# Designing a minibinder against a DUF3630 family protein from Fodinibius

Target sequence: MKNTNTVLIQKDNLCIEQCSCCDNIHLMYQSLLLKFTPESFADFEAALSKLDFENRAITFGDGTDKMLINTPQKEIQLCFTKKEFELLRQSLKEALLMLEVSHILYG

Starting binder: MKDVYQRLFDLFDEIAEETNDSALQEIKKRLKSIDSRELLEAVLDGNDDKAERLERVLERYRGNPSVVKSIFLRIIEKLEKAA

Computed backbone of the complex, before any changes:
Amino acid sequence: MKNTNTVLIQKDNLCIEQCSCCDNIHLMYQSLLLKFTPESFADFEAALSKLDFENRAITFGDGTDKMLINTPQKEIQLCFTKKEFELLRQSLKEALLMLEVSHILYG
Amino acid sequence: MKDVYQRLFDLFDEIAEETNDSALQEIKKRLKSIDSRELLEAVLDGNDDKAERLERVLERYRGNPSVVKSIFLRIIEKLEKAA
């Protein structure tokens, strides 16, 4: 019942945890709960780190710029402002680092 | 010639002084109440390779308070479980 997950990164409205039972990674950000295997999490971080907001952003009719990120479900895309995208990308990178730190300390 | 645990301790102390984060300052106070070099050696199982890897991580990310705070909290967590 109590949370046995290891918190990798905790910021304002963003939290990334690893479940001790299955090693899966949970990303909680705003209204999103995204679940990954360790491999798919690393793939997601790698994919985001190749993206450039200025090259990929779409200007909406109200003048706002947002980036669309595809998911495996064609009907679902993630939509982020520049600030949100940068926080997400940096947090994924930091979470991978904290996995390495955990291996140093406990492995 | 410093050993790796002394270098790691000195690095922690430098990073704590560079950041103005109340959580890091509290962690530093807790570490100073115990011989922090000996603490780091115990936390890392006397393993010089682990200490060198951790030193490299801290040097790479010392400008990022969120990461540094997370690392320090993990070290304290391991120490408290060992106690």

All structures and binding outcomes described here were predicted by computer, and none was measured.

1. The first mutant was Val57→Ile/Val67→Ile. Val57, in binder helix 4, lay against target Leu97, and Val67, in helix 5, touched target Glu94 and Leu97. The pair ranked better and became the working design. Ile57 now also reached target Glu100 and Val101, Ile67 kept the same partners, and binder Arg53 gained a salt bridge to Glu100. Fuller packing at 57 may explain the gain, although neither swap was tested alone.

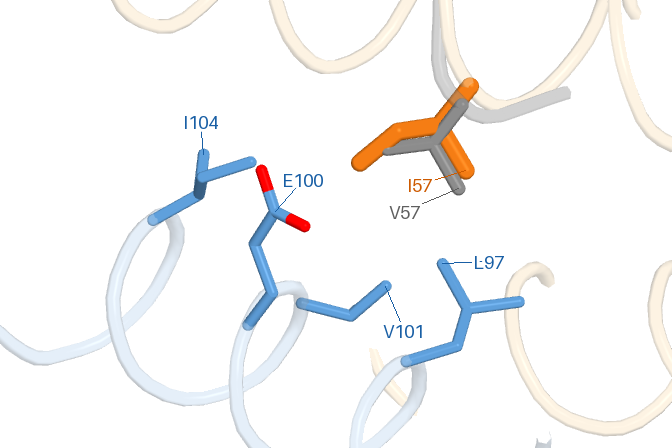
Val57→Ile, with the old side chain in gray, the new one in orange, and target Leu97, Glu100, Val101 and Ile104 in blue. Each close-up shows one of several predicted models, with close polar atoms joined by dashes; the text counts only contacts that most of the models share.

2. Ile75→Glu changed a helix 5 residue that rested on target Leu105. The mutant ranked far worse and was dropped. It could not be placed on the target with confidence, so its contacts are unknown. A carboxylate is costly to pull out of water, and a leucine neighbor probably offered nothing in return.

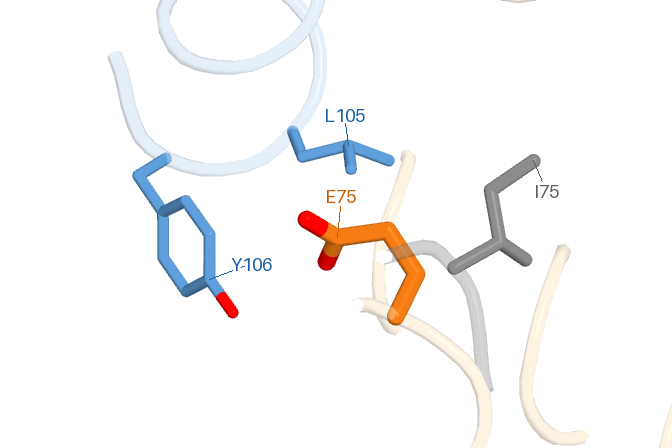
Ile75→Glu, laid onto the earlier design's pose, beside target Leu105 and Tyr106.

3. Tyr61→Gln/Ile67→Val replaced a helix 4 tyrosine touching target Leu97 and reversed the earlier swap at 67, where isoleucine met target Glu94 and Leu97. This came out ahead in the prediction, and both swaps were kept. Gln61 still touched Leu97, Val67 retained only Glu94, and binder Asn64 recovered a hydrogen bond to Glu94 seen in the starting design. The smaller side chains may have let the loop between them settle.

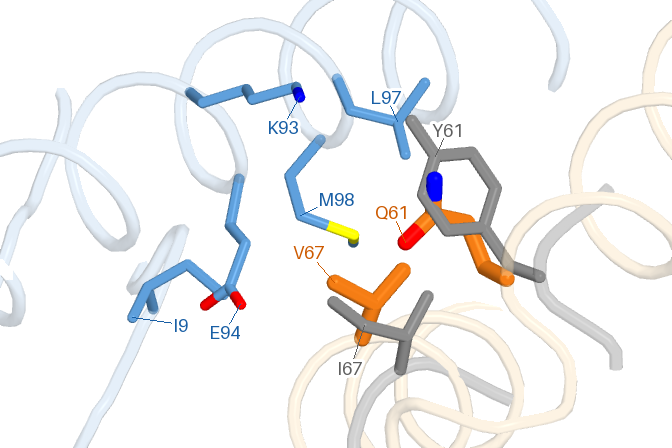
Tyr61→Gln/Ile67→Val near target Lys93, Glu94, Leu97 and Met98.

4. Ile71→Ala shortened a helix 5 side chain that contacted target Met98 and Val101. The ranking was essentially unchanged, and the working design kept isoleucine. Ala71 reached only Met98, binder Lys50 lost its hydrogen bond to the target backbone, and binder Ile57 left target Leu97. The contacts do not explain why these losses were tolerated.

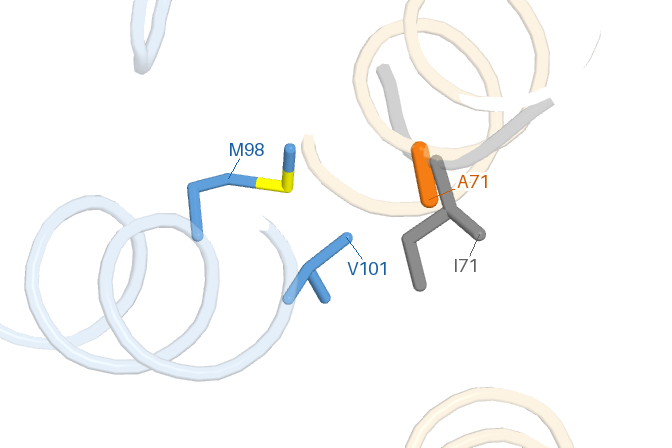
Ile71→Ala opposite target Met98 and Val101.

5. Next came Lys50→Leu/Asn64→His. Lys50, in helix 4, lay against target Ile104 and hydrogen-bonded to its backbone, while Asn64 bonded to target Glu94. The predicted effect was strongly negative, and neither swap was kept. Leu50 still touched Ile104, now joined by binder Leu44, but its side chain could not donate a hydrogen bond. His64 found no stable partner. Losing polar anchors at both ends of the interface was the likely cost.

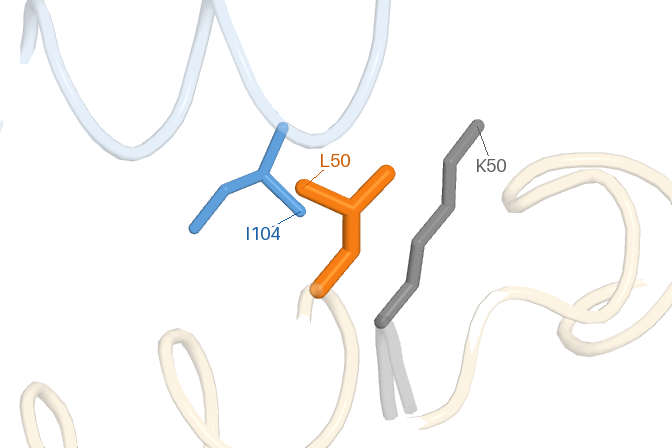
Lys50→Leu beside target Ile104.

6. Leu44→Trp/Leu54→Phe introduced two aromatic rings. Leu44, in helix 3, only grazed target Ile104 and Leu105, and Leu54, in helix 4, sat on target Val101. The mutant ranked worse and was set aside. Trp44 stayed peripheral, while Phe54 spread across all three target residues. Binder Arg53 lost its salt bridge and binder Ile75 its contact with Leu105, suggesting that the added bulk displaced its neighbors.

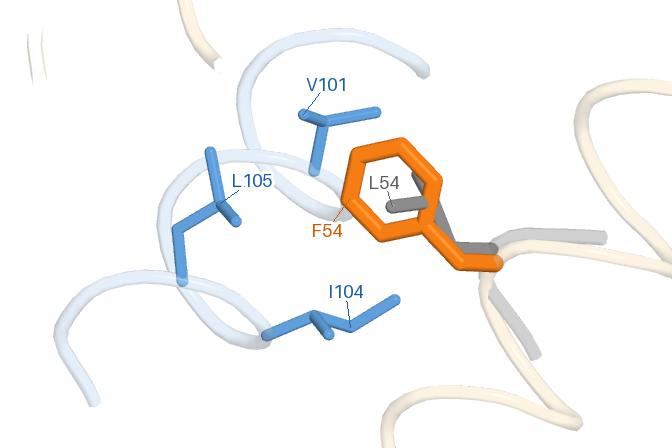
Leu54→Phe with target Val101, Ile104 and Leu105.

7. Lys50→Val/Ser66→Asp altered the lysine bonded to target Ile104 and a helix 5 serine that brushed target Ile9, Lys11 and Glu94. It came out behind the working design. Asp66 formed a salt bridge with Lys11 but also sat near the negative Glu94. Val50 touched Ile104 without the backbone bond, and binder Ile57 slipped off target Glu100. Charge repulsion, the missing bond or both may have outweighed the new bridge.

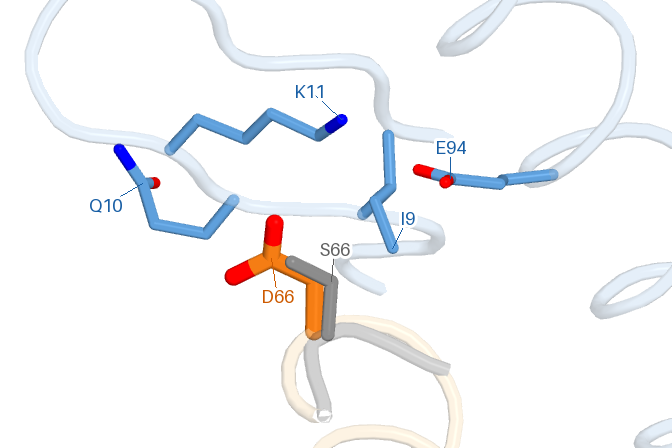
Ser66→Asp among target Ile9, Gln10, Lys11 and Glu94.

8. Ile71→Ala/Arg74→Lys changed two helix 5 residues. Ile71 touched target Met98 and Val101, while Arg74 touched target Thr6 and Tyr106 and hydrogen-bonded to target Ser102. The mutant ranked about level and was not adopted. Ala71 kept both partners this time, and Lys74 contacted Met98 and bonded to the backbone of target Val7. One flexible hydrogen-bond donor apparently stood in for another by finding different partners.

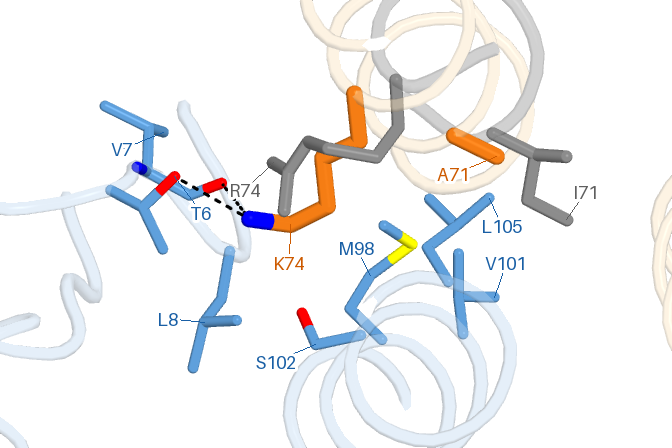
Ile71→Ala/Arg74→Lys with target Thr6, Val7, Met98, Val101 and Ser102.

9. Val67→Glu replaced the valine resting against target Glu94. The predicted effect was negative, so valine stayed. Glu67 hydrogen-bonded to target Gln90 and touched target Leu97, but brought its charge close to Glu94. Elsewhere in the binder, Lys50 lost its backbone bond and Arg60 replaced Arg53 in the salt bridge to target Glu100. A polar side chain probably suited this spot poorly, with repulsion adding to the cost.

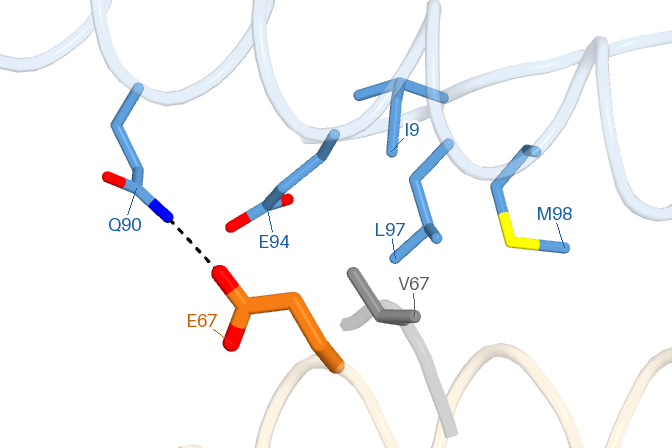
Val67→Glu near target Gln90, Glu94 and Leu97.

10. Asn64→His was then tried alone, at the loop position bonded to target Glu94. It ranked worse and was discarded. His64 only skimmed target Gln90, which suggests that the short amide's bond to Glu94 mattered. The drop was smaller than in mutant 5, so Lys50→Leu had probably carried a penalty of its own there.

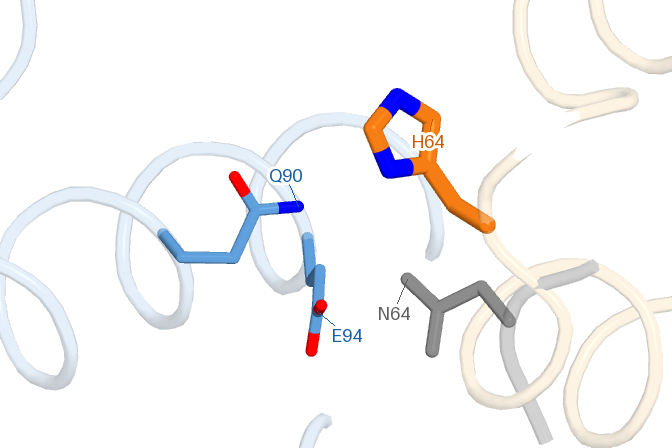
Asn64→His beside target Gln90 and Glu94.

11. Ile75→Met returned to the residue lying on target Leu105. The predicted effect was neutral, and isoleucine remained. Met75 made the same contact. Read alongside the glutamate of mutant 2, this suggests that hydrophobic character mattered more here than exact shape.

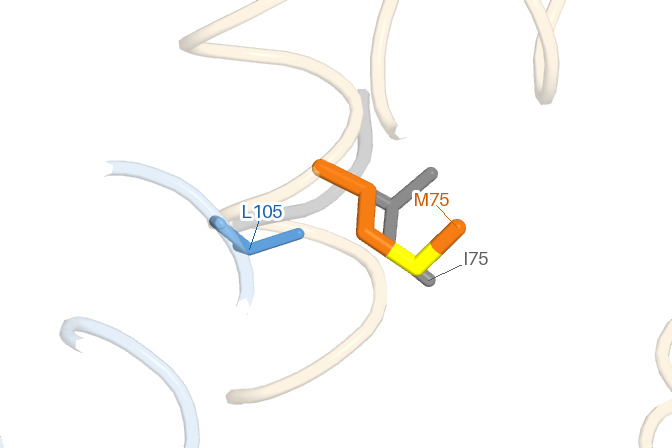
Ile75→Met against target Leu105.

12. Ser70→Ile/Lys78→Trp changed helix 5 in two places. Ser70 touched target Met98, while Lys78 lay along target Leu105 and Tyr106 and bonded to the Leu105 backbone. The mutant came out far behind the working design. Both new residues kept their packing partners, but the backbone bond vanished, as did binder Lys50's hydrogen bond and binder Arg53's salt bridge. These polar losses probably hurt, though the blame cannot be divided between the swaps.

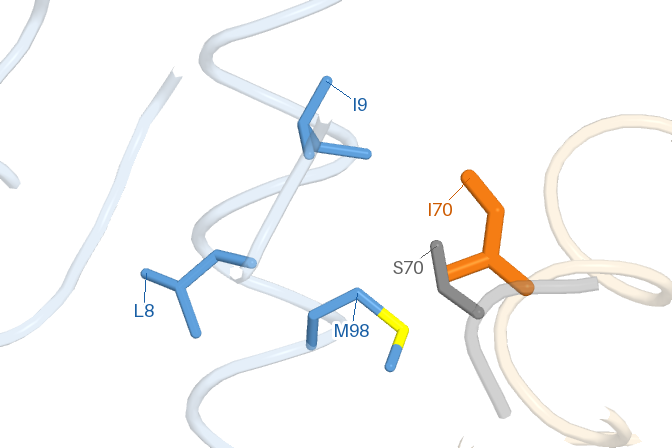
Ser70→Ile with target Leu8, Ile9 and Met98.

13. Arg53→Phe/Arg74→Lys replaced two arginines. Arg53, in helix 4, paired with target Glu100 and touched target Ile104; Arg74 met target Thr6, Ser102 and Tyr106. The pair ranked worse and was dropped. Phe53 kept both neighbors without the salt bridge, binder Ile57 left Glu100, and Lys74 again found target Val7 and Met98. Since Lys74 was tolerated in mutant 8, the rigid, uncharged ring beside Glu100 was the likelier cause.

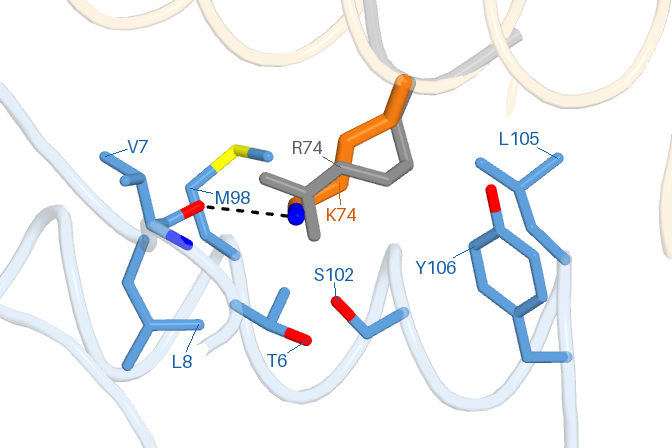
Arg74→Lys among target Thr6, Val7, Met98, Ser102 and Tyr106.

14. Gln61→Phe/Asn64→Lys changed the glutamine touching target Leu97 and the asparagine bonded to target Glu94. The prediction put this mutant behind, and both amides stayed. Phe61 still met Leu97, but Lys64 merely grazed target Gln90 and formed no salt bridge with Glu94. As with histidine, the lost bond was a plausible cause: an opposite charge does not guarantee suitable geometry.

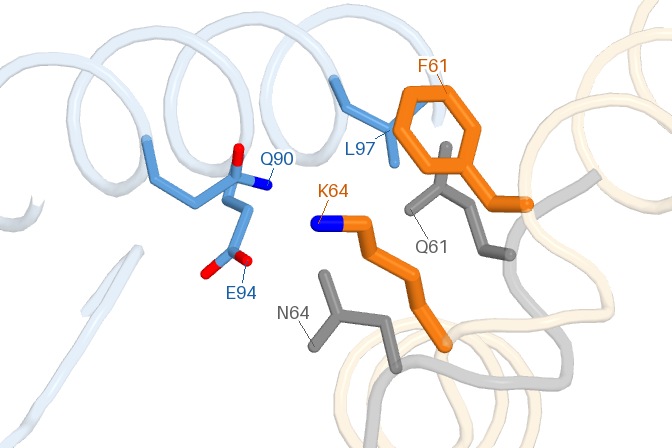
Gln61→Phe/Asn64→Lys near target Gln90, Glu94 and Leu97.

15. Arg53→Lys/Glu77→Gln altered the arginine contacting target Glu100 and Ile104 and a helix 5 glutamate at the fringe of target Tyr106. The ranking held about steady, leaving the working design as it was. Lys53 kept Ile104 but lost the salt bridge, and Gln77 remained marginal. The bridge therefore seemed dispensable, at least with a flexible, positive residue at 53, and its loss alone is unlikely to explain the earlier drops.

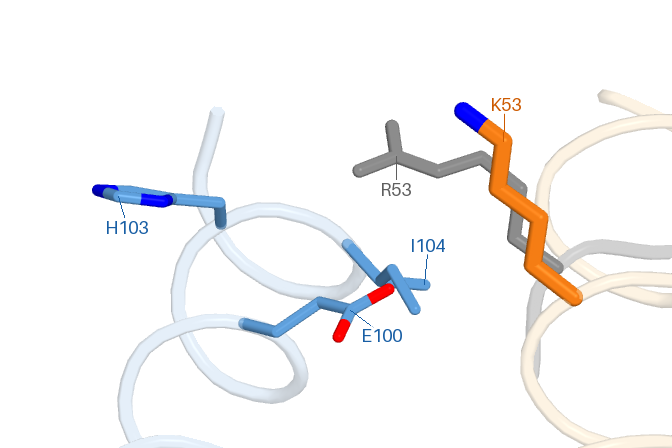
Arg53→Lys with target Glu100, His103 and Ile104.

16. Ser70→Gln lengthened the small residue touching target Met98. The predicted effect was positive, and this mutant became the working design. Gln70 kept Met98 and also reached Ile9 on a target strand. Spanning helix and strand probably improved the packing, with an amide tip that could remain hydrated. The shorter, branched isoleucine of mutant 12 had reached only Met98.

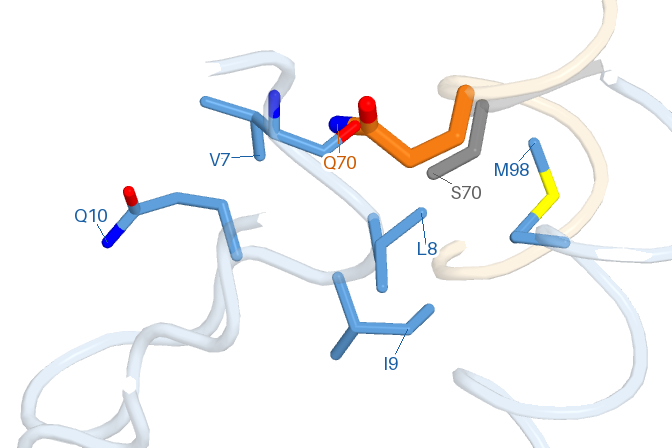
Ser70→Gln beside target Val7, Leu8, Ile9 and Met98.

17. Val67→Asn put a similarly sized amide in place of the valine against target Glu94. It ranked worse and was not kept. Asn67 touched target Leu97 instead, binder Asn64 lost its bond to Glu94, and binder Arg60 again took over Arg53's salt bridge. Because uncharged asparagine also fell behind, repulsion was probably only part of glutamate's problem in mutant 9. The position appeared to prefer a nonpolar residue.

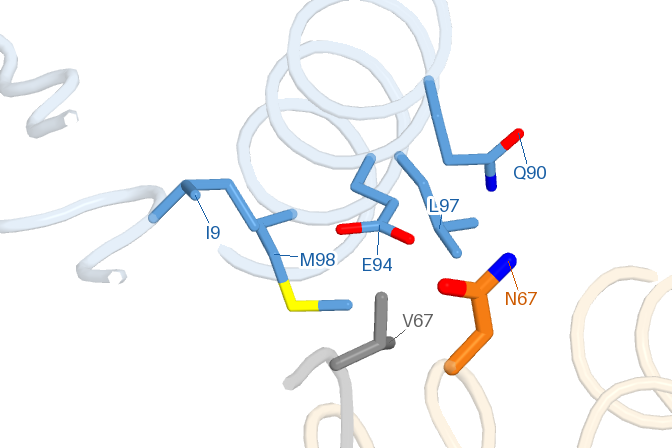
Val67→Asn near target Gln90, Glu94 and Leu97.

18. Arg53→Lys/Gln70→Arg changed the arginine on target Glu100 and Ile104 and the glutamine on target Ile9 and Met98. It came out about even and was not adopted. Lys53 again lacked the salt bridge, while Arg70 added target Val7 and Leu8 to its partners. A long, polar-tipped side chain again seemed to fit at 70, but wider contact brought no evident gain in this pairing.

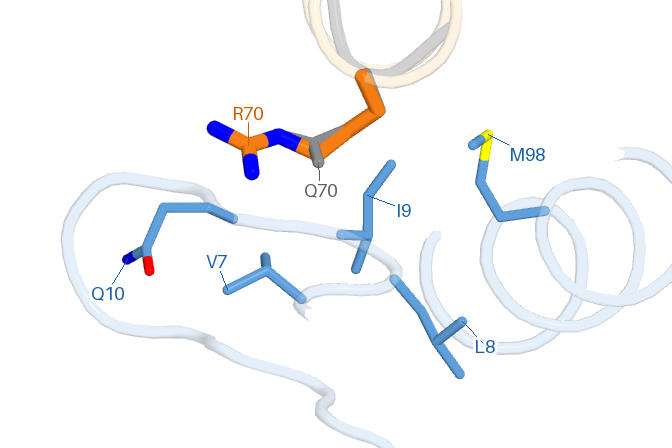
Gln70→Arg with target Val7, Leu8, Ile9 and Met98.

The best design overall was mutant 16, which carried Val57→Ile/Tyr61→Gln/Ser70→Gln. It ranked far better than the start, and its interface was predicted with confidence.

Final binder: MKDVYQRLFDLFDEIAEETNDSALQEIKKRLKSIDSRELLEAVLDGNDDKAERLERILERQRGNPSVVKQIFLRIIEKLEKAA

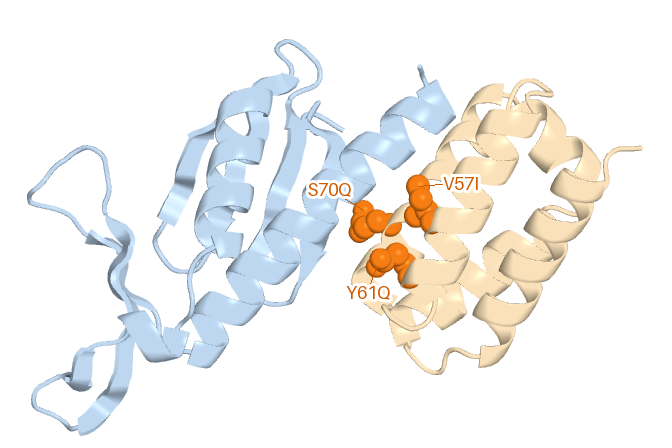
The final complex, with the target in pale blue, the binder in pale orange and side chains that differ from the start as orange spheres.

Against this target, the predictions favor a binder that covers the helical face formed by Leu97, Met98, Val101, Ile104 and Leu105 with aliphatic side chains. On the binder, that means isoleucine at 57, a nonpolar residue such as valine at 67, and isoleucine or methionine at 75, while 71 tolerates alanine. Glutamine fits at 61, and a long polar residue at 70 extends the interface to target Ile9.

They also favor hydrogen bonds at both ends of that face: binder Asn64 to target Glu94, and binder Lys50 and Lys78 to the backbone of target Ile104 and Leu105, though the evidence for the lysines comes from paired swaps. Binder positions 53 and 74 appear to accept arginine or lysine. The predictions disfavor glutamate at 75, polar residues at 67 and replacing Asn64. Less certainly, they argue against added acids near target Glu94 and aromatic rings at binder positions 53, 54 and 78.